Tuning a nanobody against a bacterial MoaD/ThiS family protein

The target is a MoaD/ThiS family protein from bacteria: MTIRVLNYIYDDKRELTIEADAPLRVRDILNRASIPLDLFGMAIAGGKVLLLDDLVPPGSEVRLIPPVGGG

The starting nanobody, numbered sequentially rather than by an antibody scheme: EVQLAESGGGLVEPGGSLRLSCAASGRTLDIDPMGWGRQAPGKQRELVATISKGGITNYVDSVKGRFTISRDNAKNTVYLQMNSLKPEDTAVYYCNALKEYSEDDWDLSWGQGTQVTVSS

Structure prediction before any mutation:
Amino acid sequence: MTIRVLNYIYDDKRELTIEADAPLRVRDILNRASIPLDLFGMAIAGGKVLLLDDLVPPGSEVRLIPPVGGG
Amino acid sequence: EVQLAESGGGLVEPGGSLRLSCAASGRTLDIDPMGWGRQAPGKQRELVATISKGGITNYVDSVKGRFTISRDNAKNTVYLQMNSLKPEDTAVYYCNALKEYSEDDWDLSWGQGTQVTVSS
């Protein structure tokens, strides 16, 4: 099972895939993607804003948004 | 551009209540989600409550059961009802709104903030 991550935190959109057999916290996804917490604004999955300790289930897609600005 | 105007902050005793409001103006079509963050002195800004256009809410654990977020989509206004306030809730409270034009074309806005102080 995988989690598809759409990373908007840097200038270019980047997509990565994380292998996950159990839900991962947003903070764990940031760590695996080597994204410093101070560059994180919010995460969106399934039309819902996820906070740092919220779980992202396997098979989900999550968007990572920087703290300010537009994409 | 979306402009956000917060109101309703103030000084309140522990156990008290406040109701914050945030009105969005400007290019307000397709705002989703809206929410509230707060920044206590010496700390990083944290999201505390969010609400989607369809009414789906999320809260951090520290405010669950005490804070209620709601929105009036016709007025592009979001509210935060804060009950059972504690000194640790003292912060500047900021409204936010995400305007998404497409998956790759979005704009995240924050307001100027309203001070909430919980002290005896």

Every structure and change in binding described here comes from computation, not measurement.

1. The first mutant pairs p.Asn58Thr in CDR2 with p.Trp106Phe in CDR3. Asn58 touches target Leu51 and hydrogen-bonds to target Asp54 and the Val49 backbone, while Trp106 lies against the target's Tyr8, Ile65, Pro66 and glycine tail, Gly69 to Gly71. Predicted affinity is about the same, so the starting design remains the reference, the best design so far. The smaller residues keep the backbone bonds but give up target Asp54, Pro66 and Gly69, suggesting that those contacts are dispensable here.

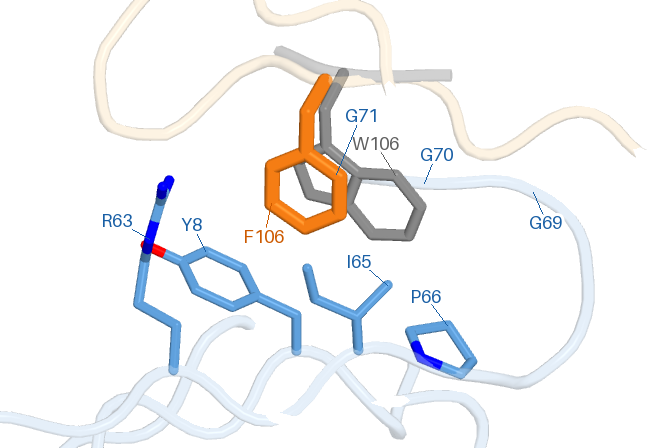
Binder p.Trp106Phe beside target Tyr8, Ile65 and the glycine tail, with the old side chain gray, the new one orange and target residues blue. The close-ups each come from a single predicted structure, whose polar contacts are dashed; the discussion ignores those that don't recur across predictions.

2. This mutant combines p.Ser52Trp in CDR2 with p.Leu98Lys and p.Asp107Asn in CDR3. Ser52 has no stable partner, Leu98 grazes target Ile44, and Asp107 brushes the target's tail. The set is expected to reduce affinity. No reliable bound structure emerges, though one plausible cost is placing a charged lysine beside a hydrophobic surface.

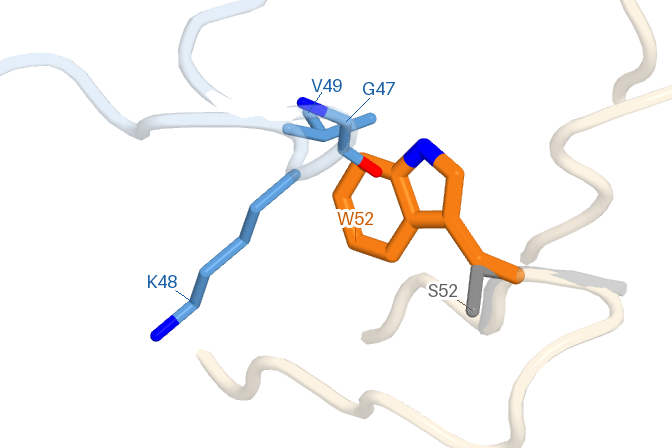
Binder p.Ser52Trp, overlaid on the reference pose, near target Gly47, Lys48 and Val49.

3. With p.Trp106Gly and p.Asp107Glu, the mutant alters the ring lying against target Tyr8 and Ile65 and its neighbor at the edge of the target's tail. Affinity is expected to fall. The complex is too uncertain to read, but glycine removes the whole ring and probably loosens the loop as well.

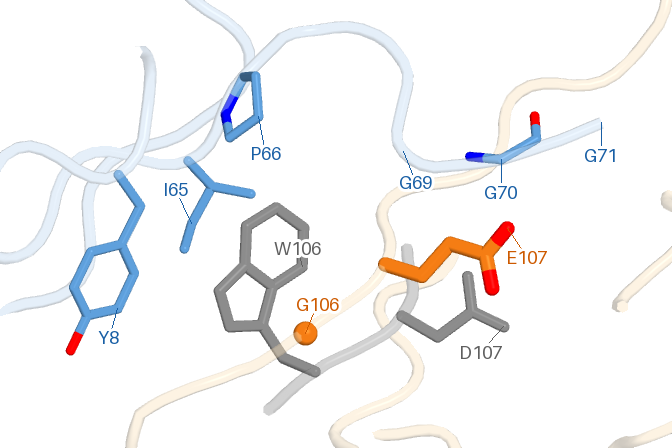
Binder p.Trp106Gly and p.Asp107Glu with target Tyr8, Ile65, Pro66 and the glycine tail.

4. Next come p.Asn58Phe, p.Tyr59Leu and p.Glu103Trp. Asn58 bonds to target Val49 and Asp54, Tyr59 skims target Leu51, and Glu103 in CDR3 bonds through its backbone to target Tyr8 while sitting near target Glu61. Together they are expected to reduce affinity. The nanobody cannot be placed with confidence; large aromatic groups may fit poorly at these polar sites.

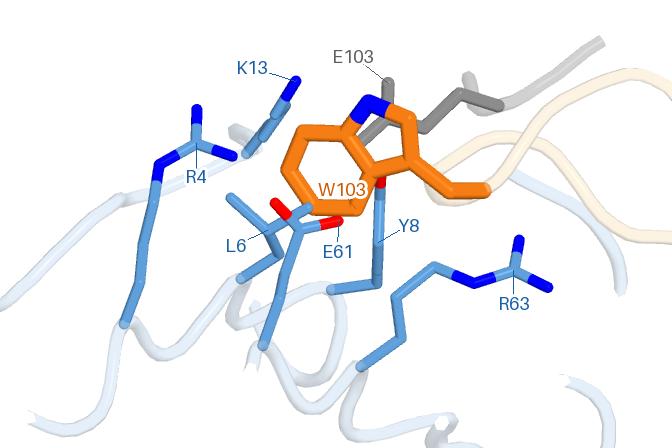
Binder p.Glu103Trp, overlaid on the reference pose, among target Leu6, Tyr8, Lys13, Glu61 and Arg63.

5. The substitutions p.Leu98Thr, p.Asp104Glu and p.Trp106Glu all lie in CDR3. Leu98 sits at the edge of target Ile44, Asp104 forms a hydrogen bond with target Tyr8 and a salt bridge with target Lys13, and Trp106 spans the target's Tyr8, Ile65 and tail. The prediction is reduced affinity. No dependable contacts can be assigned, but exchanging a broad aromatic surface for a carboxylate is a likely penalty.

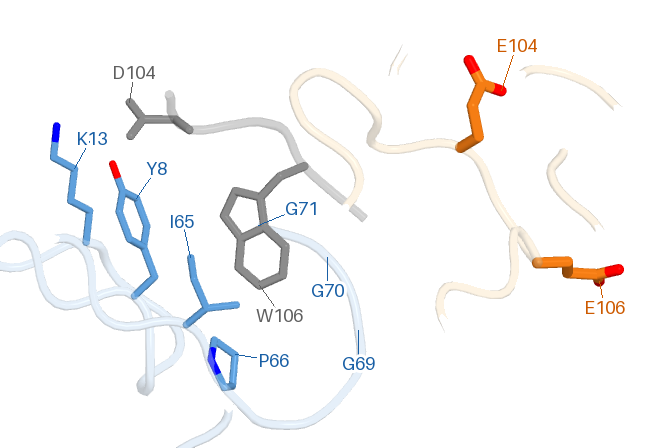
Binder p.Trp106Glu and p.Asp104Glu, overlaid on the reference pose, near target Tyr8, Lys13 and Ile65.

6. Here p.Pro33Leu in CDR1 joins p.Asn58Trp and p.Asn96Ser. Pro33 rests on target Val49, Asn58 bonds to that residue's backbone and to target Asp54, and Asn96 in CDR3 just reaches target Met42. This mutant is expected to reduce affinity. Its binding geometry is unresolved, so crowding by the larger leucine and tryptophan is only a possible explanation.

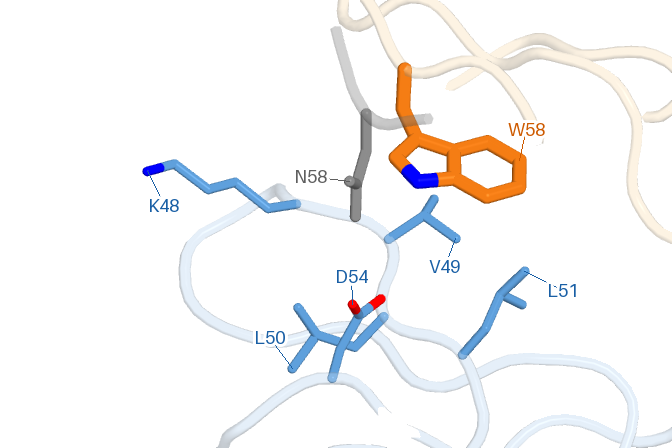
Binder p.Asn58Trp with target Val49, Leu51 and Asp54.

7. The pair p.Pro33Thr and p.Asp105Arg replaces the proline on target Val49 and a CDR3 aspartate that grazes target Gly71. It is expected to enhance affinity, and the mutant becomes the reference. Both new residues keep their predecessors' contacts. Elsewhere, binder Leu98 settles against target Ile44, while Asn58 loses its bond to target Val49 and Trp106 slips off target Pro66 and Gly69. The loops may have shifted, but the contacts do not clearly explain the gain.

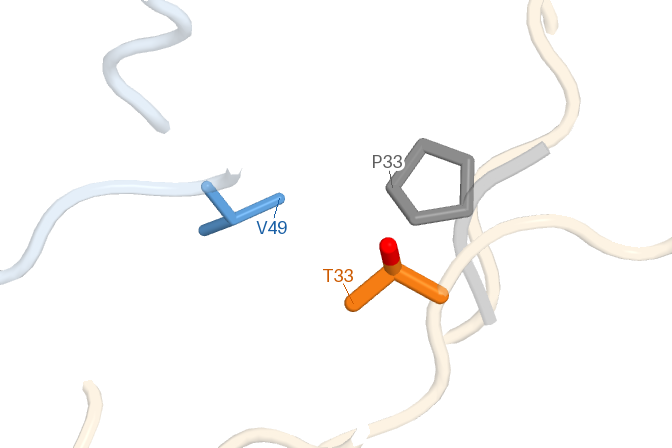
Binder p.Pro33Thr beside target Val49.

8. This mutant carries p.Leu29Ile, p.Glu100Asp and p.Glu103Gln. Leu29 in CDR1 makes no lasting contact, and Glu100 in CDR3 touches target Ile44 and pairs with target Arg63. Glu103 now meets target Leu6 and Arg63, still close to the negative target Glu61. Enhanced affinity is expected, and all three substitutions are carried forward. Asp100 keeps the salt bridge, while Gln103 adds hydrogen bonds to target Lys13 and Glu61 and a backbone bond to target Tyr8. Turning charge repulsion into a hydrogen bond is an attractive explanation, although this mutant does not isolate it.

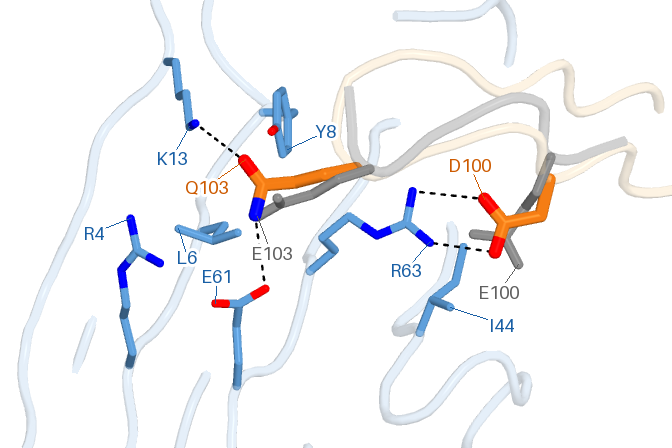
Binder p.Glu103Gln and p.Glu100Asp with target Leu6, Tyr8, Lys13, Ile44, Glu61 and Arg63.

9. Now p.Ile56Ser accompanies p.Leu98Phe and p.Asp107Thr. Ile56 in CDR2 has no steady partner, Leu98 lies against target Met42 and Ile44, and Asp107 skims the target's tail. Expected affinity is essentially unchanged, and the reference stays. Phe98 extends to target Val49 and Ile65, but binder Leu47 leaves target Met42 and Trp106 loses its backbone bond to target Gly71. Gains and losses may cancel.

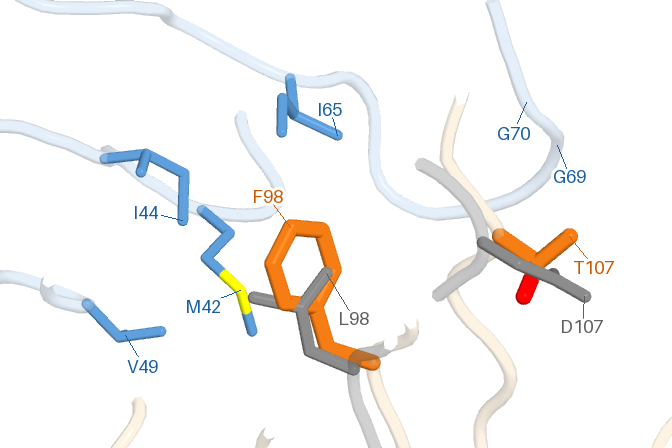
Binder p.Leu98Phe and p.Asp107Thr with target Met42, Ile44, Val49, Ile65, Gly69 and Gly70.

10. The substitution p.Leu98Phe returns, this time with p.Gly54Asp in CDR2. Leu98 contacts target Met42 and Ile44, whereas binder Gly54 has no regular contact. The pair is expected to enhance affinity and becomes the reference. Phe98 again adds target Val49 and Ile65, now without losses elsewhere, and the binder's new Asp54 finds no partner. The larger ring probably covers this hydrophobic patch better, though the aspartate could contribute indirectly.

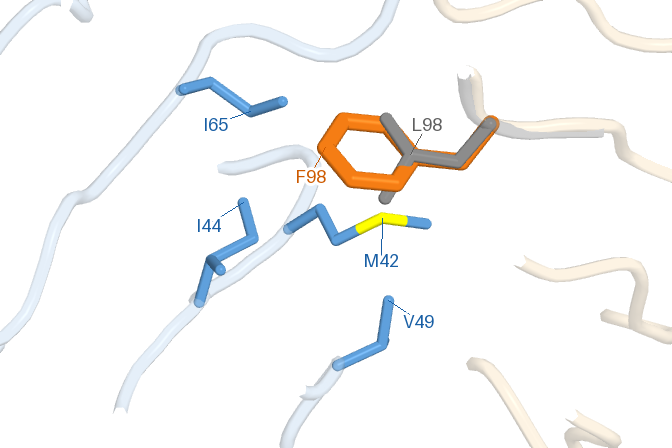
Binder p.Leu98Phe among target Met42, Ile44, Val49 and Ile65.

11. In p.Tyr59Gly and p.Asp104Thr, the outgoing residues are a tyrosine brushing target Leu51 and an aspartate engaging target Tyr8 and Lys13. The changes are expected to reduce affinity. Thr104 makes neither the hydrogen bond nor the salt bridge, and bonds from Gln103 to target Lys13 and from Trp106 to target Gly69 also disappear. Losing the carboxylate probably unsettles this polar network, while Gly59 may add unwanted flexibility.

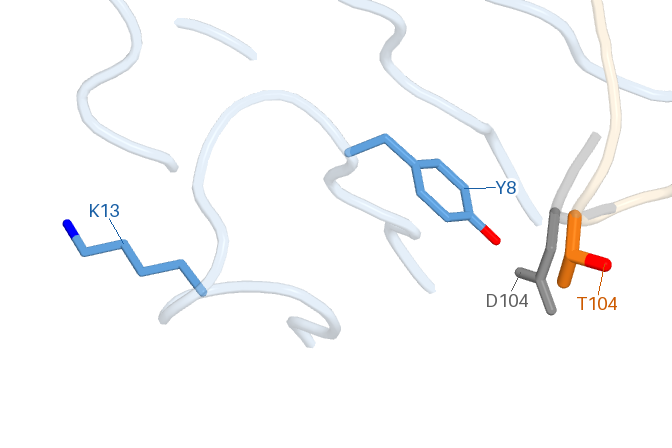
Binder p.Asp104Thr beside target Tyr8 and Lys13.

12. With p.Phe98Asp and p.Asp100Gln, the mutant changes the ring on the target's hydrophobic patch and the salt-bridge partner of target Arg63. A large drop in affinity is predicted. There is no trustworthy complex to inspect, but the chemistry suggests a double cost: charge appears on a greasy surface and vanishes where it had a partner.

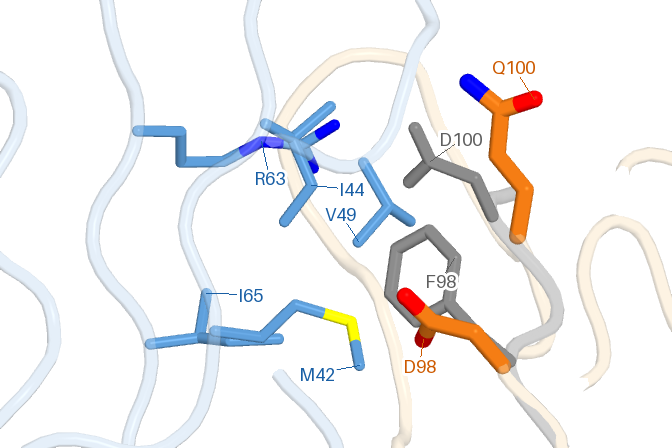
Binder p.Phe98Asp and p.Asp100Gln, overlaid on the reference pose, with target Met42, Ile44, Val49, Arg63 and Ile65.

13. The next set is p.Thr50Tyr, p.Phe98Ile and p.Ser102Tyr. Thr50 in CDR2 lightly touches target Val49 and Leu51, Phe98 covers the hydrophobic patch, and Ser102 in CDR3 bonds through its backbone to target Arg63. It is expected to reduce affinity sharply. The bound arrangement is uncertain; isoleucine may cover too little of the patch, or the tyrosines may lack room.

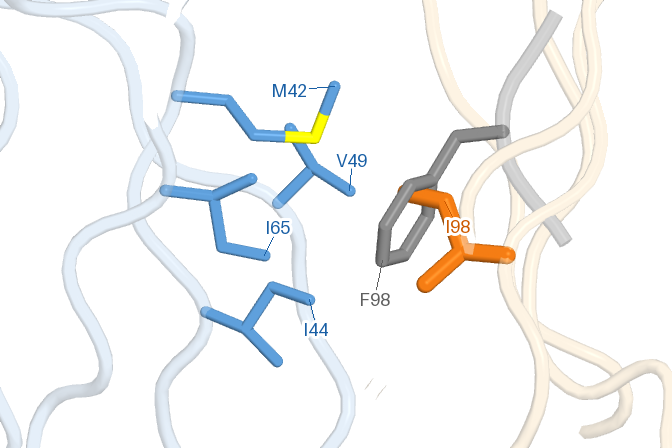
Binder p.Phe98Ile with target Met42, Ile44, Val49 and Ile65.

14. This mutant brings together p.Phe98His, p.Ser102Ala and p.Leu108Ile. Phe98 and Ser102 engage the target's patch and Arg63 respectively, while Leu108 in CDR3 leans on target Met42 and shares a backbone bond with target Gly69. Much lower affinity is expected. No convincing pose results, but histidine is smaller and more polar than phenylalanine, and isoleucine's branching near the backbone could disturb the pairing with the tail.

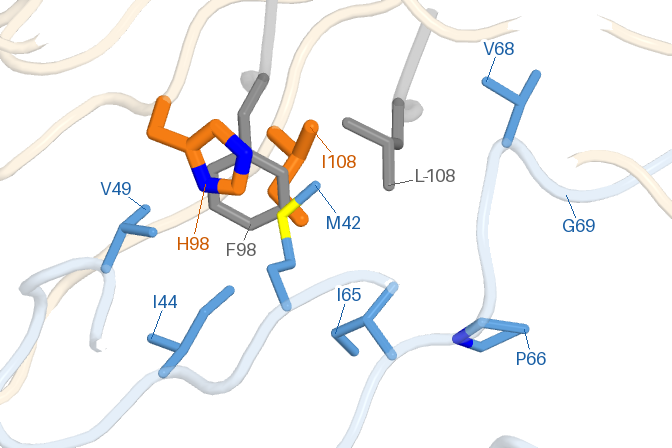
Binder p.Phe98His and p.Leu108Ile near target Met42, Ile44, Val49, Ile65 and Gly69.

15. Here p.Gln103Glu restores a starting residue alongside p.Trp106Tyr. Gln103 hydrogen-bonds to target Lys13 and Glu61, and Trp106 contacts the target's Tyr8, Ile65 and tail, including a bond to the Gly69 backbone. The pair is expected to reduce affinity greatly. Glu103 loses the Lys13 and Glu61 bonds and brings back the like-charge pairing, Tyr106 lets go of target Tyr8 and Gly69, and Phe98 leaves target Val49. Since phenylalanine was tolerated at 106 in the first mutant, repulsion may account for much of the loss, but the effects are not separated.

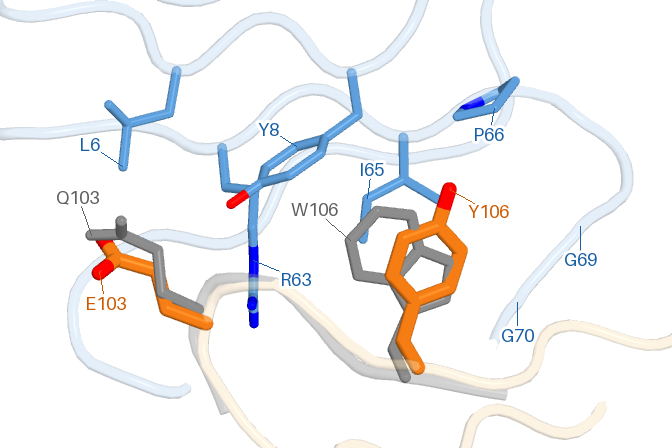
Binder p.Trp106Tyr and p.Gln103Glu with target Leu6, Tyr8, Arg63, Ile65 and Gly69.

16. The substitutions are p.Asn96Gln, p.Arg105Asn and p.Leu108Thr. Asn96 and Arg105 only graze target Met42 and Gly71 respectively, whereas Leu108 holds target Met42 and Gly69. Affinity is expected to decline. Gln96 and Asn105 remain peripheral, but Thr108 loses both the packing and the backbone bond, and Phe98 withdraws from target Val49 and Ile65. CDR2 gains contact with target Val49, while binder Asp61 approaches the similarly charged target Asp53. Threonine may be too small and polar to support the hydrophobic cluster.

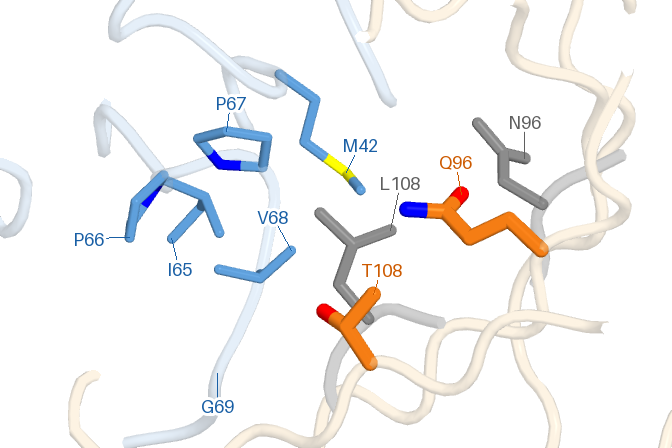
Binder p.Leu108Thr and p.Asn96Gln with target Met42 and Ile65 through Gly69.

17. This time p.Ile56Tyr and p.Asp107Gly accompany p.Leu108Phe. Ile56 lacks a partner, Asp107 brushes the target's tail, and Leu108 engages target Met42 and Gly69. Strongly reduced affinity is expected. Tyr56 reaches target Lys48 and Phe108 spreads over target Met42, Ile65, Pro67 and Val68, yet its backbone bond to Gly69 is gone. Binder Asn58, Phe98 and Gln103 also lose contacts. The bulkier ring or the flexible glycine may pull the loop out of position despite the added packing.

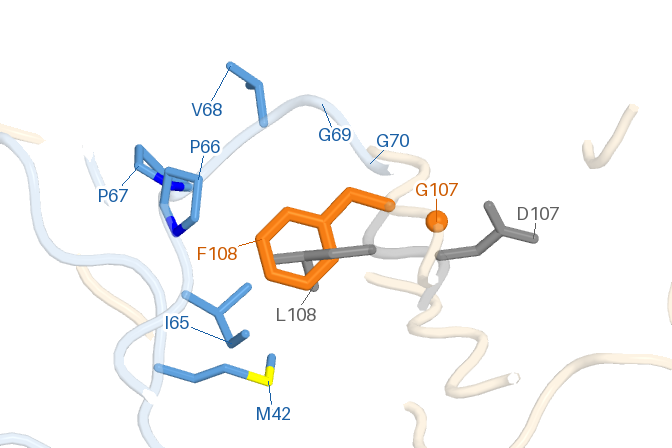
Binder p.Leu108Phe and p.Asp107Gly with target Met42 and Ile65 through Gly70.

18. This mutant combines p.Asp30Ser, p.Ser52Pro and p.Asp107Thr. Asp30 in CDR1 and Ser52 in CDR2 have no persistent contacts, and Asp107 skims target Gly69 and Gly70. The set is expected to enhance affinity and becomes the reference. No new contacts appear, and Trp106 loses its bond to target Gly69, so the contacts do not explain the gain. A stiffer CDR2 or less negative charge might contribute.

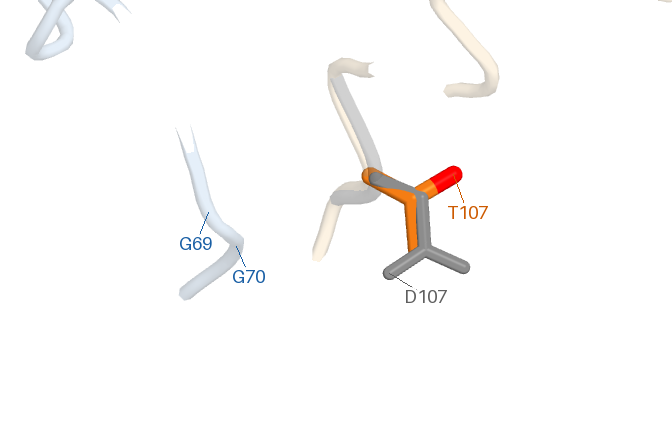
Binder p.Asp107Thr beside target Gly69 and Gly70.

The best design overall is mutant 18, which accumulates p.Leu29Ile, p.Asp30Ser, p.Pro33Thr, p.Ser52Pro, p.Gly54Asp, p.Leu98Phe, p.Glu100Asp, p.Glu103Gln, p.Asp105Arg and p.Asp107Thr. It is expected to enhance affinity greatly over the starting nanobody, though confidence in its modelled interface is only moderate.

Its sequence is: EVQLAESGGGLVEPGGSLRLSCAASGRTISIDTMGWGRQAPGKQRELVATIPKDGITNYVDSVKGRFTISRDNAKNTVYLQMNSLKPEDTAVYYCNAFKDYSQDRWTLSWGQGTQVTVSS

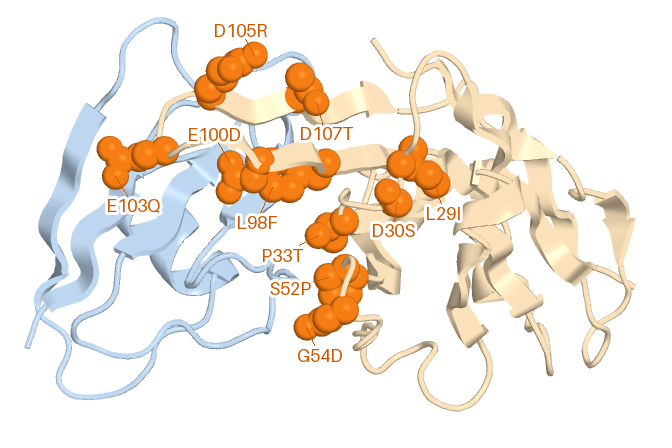
The whole final complex, with the target pale blue, the binder pale orange and side chains that differ from the start as orange spheres.

Against this target, the predictions favor an interface carried by CDR3, with hydrophobic side chains of particular shapes. Phenylalanine at 98 covers target Met42, Ile44, Val49 and Ile65. Leucine at 108 meets target Met42 and Ile65 while its backbone pairs with Gly69. Position 106 suits a large aromatic, tryptophan or perhaps phenylalanine, against the target's Tyr8, Ile65 and tail. Around this core, binder Thr33 touches target Val49, binder Leu47, Asn58 and Val60 surround target Leu51, and binder Trp110 bonds to the backbone of target Pro67.

On the polar side, the predictions favor an acid at 100 for target Arg63, aspartate at 104 for target Tyr8 and Lys13, and neutral glutamine at 103 near target Glu61. They disfavor charged or polar residues at 98, a negative charge at 103, loss of the ring at 106, bulky aromatics at 58, and changes at 108 that sacrifice the backbone bond. Because every mutant carries several substitutions, each of these preferences is an inference from combinations.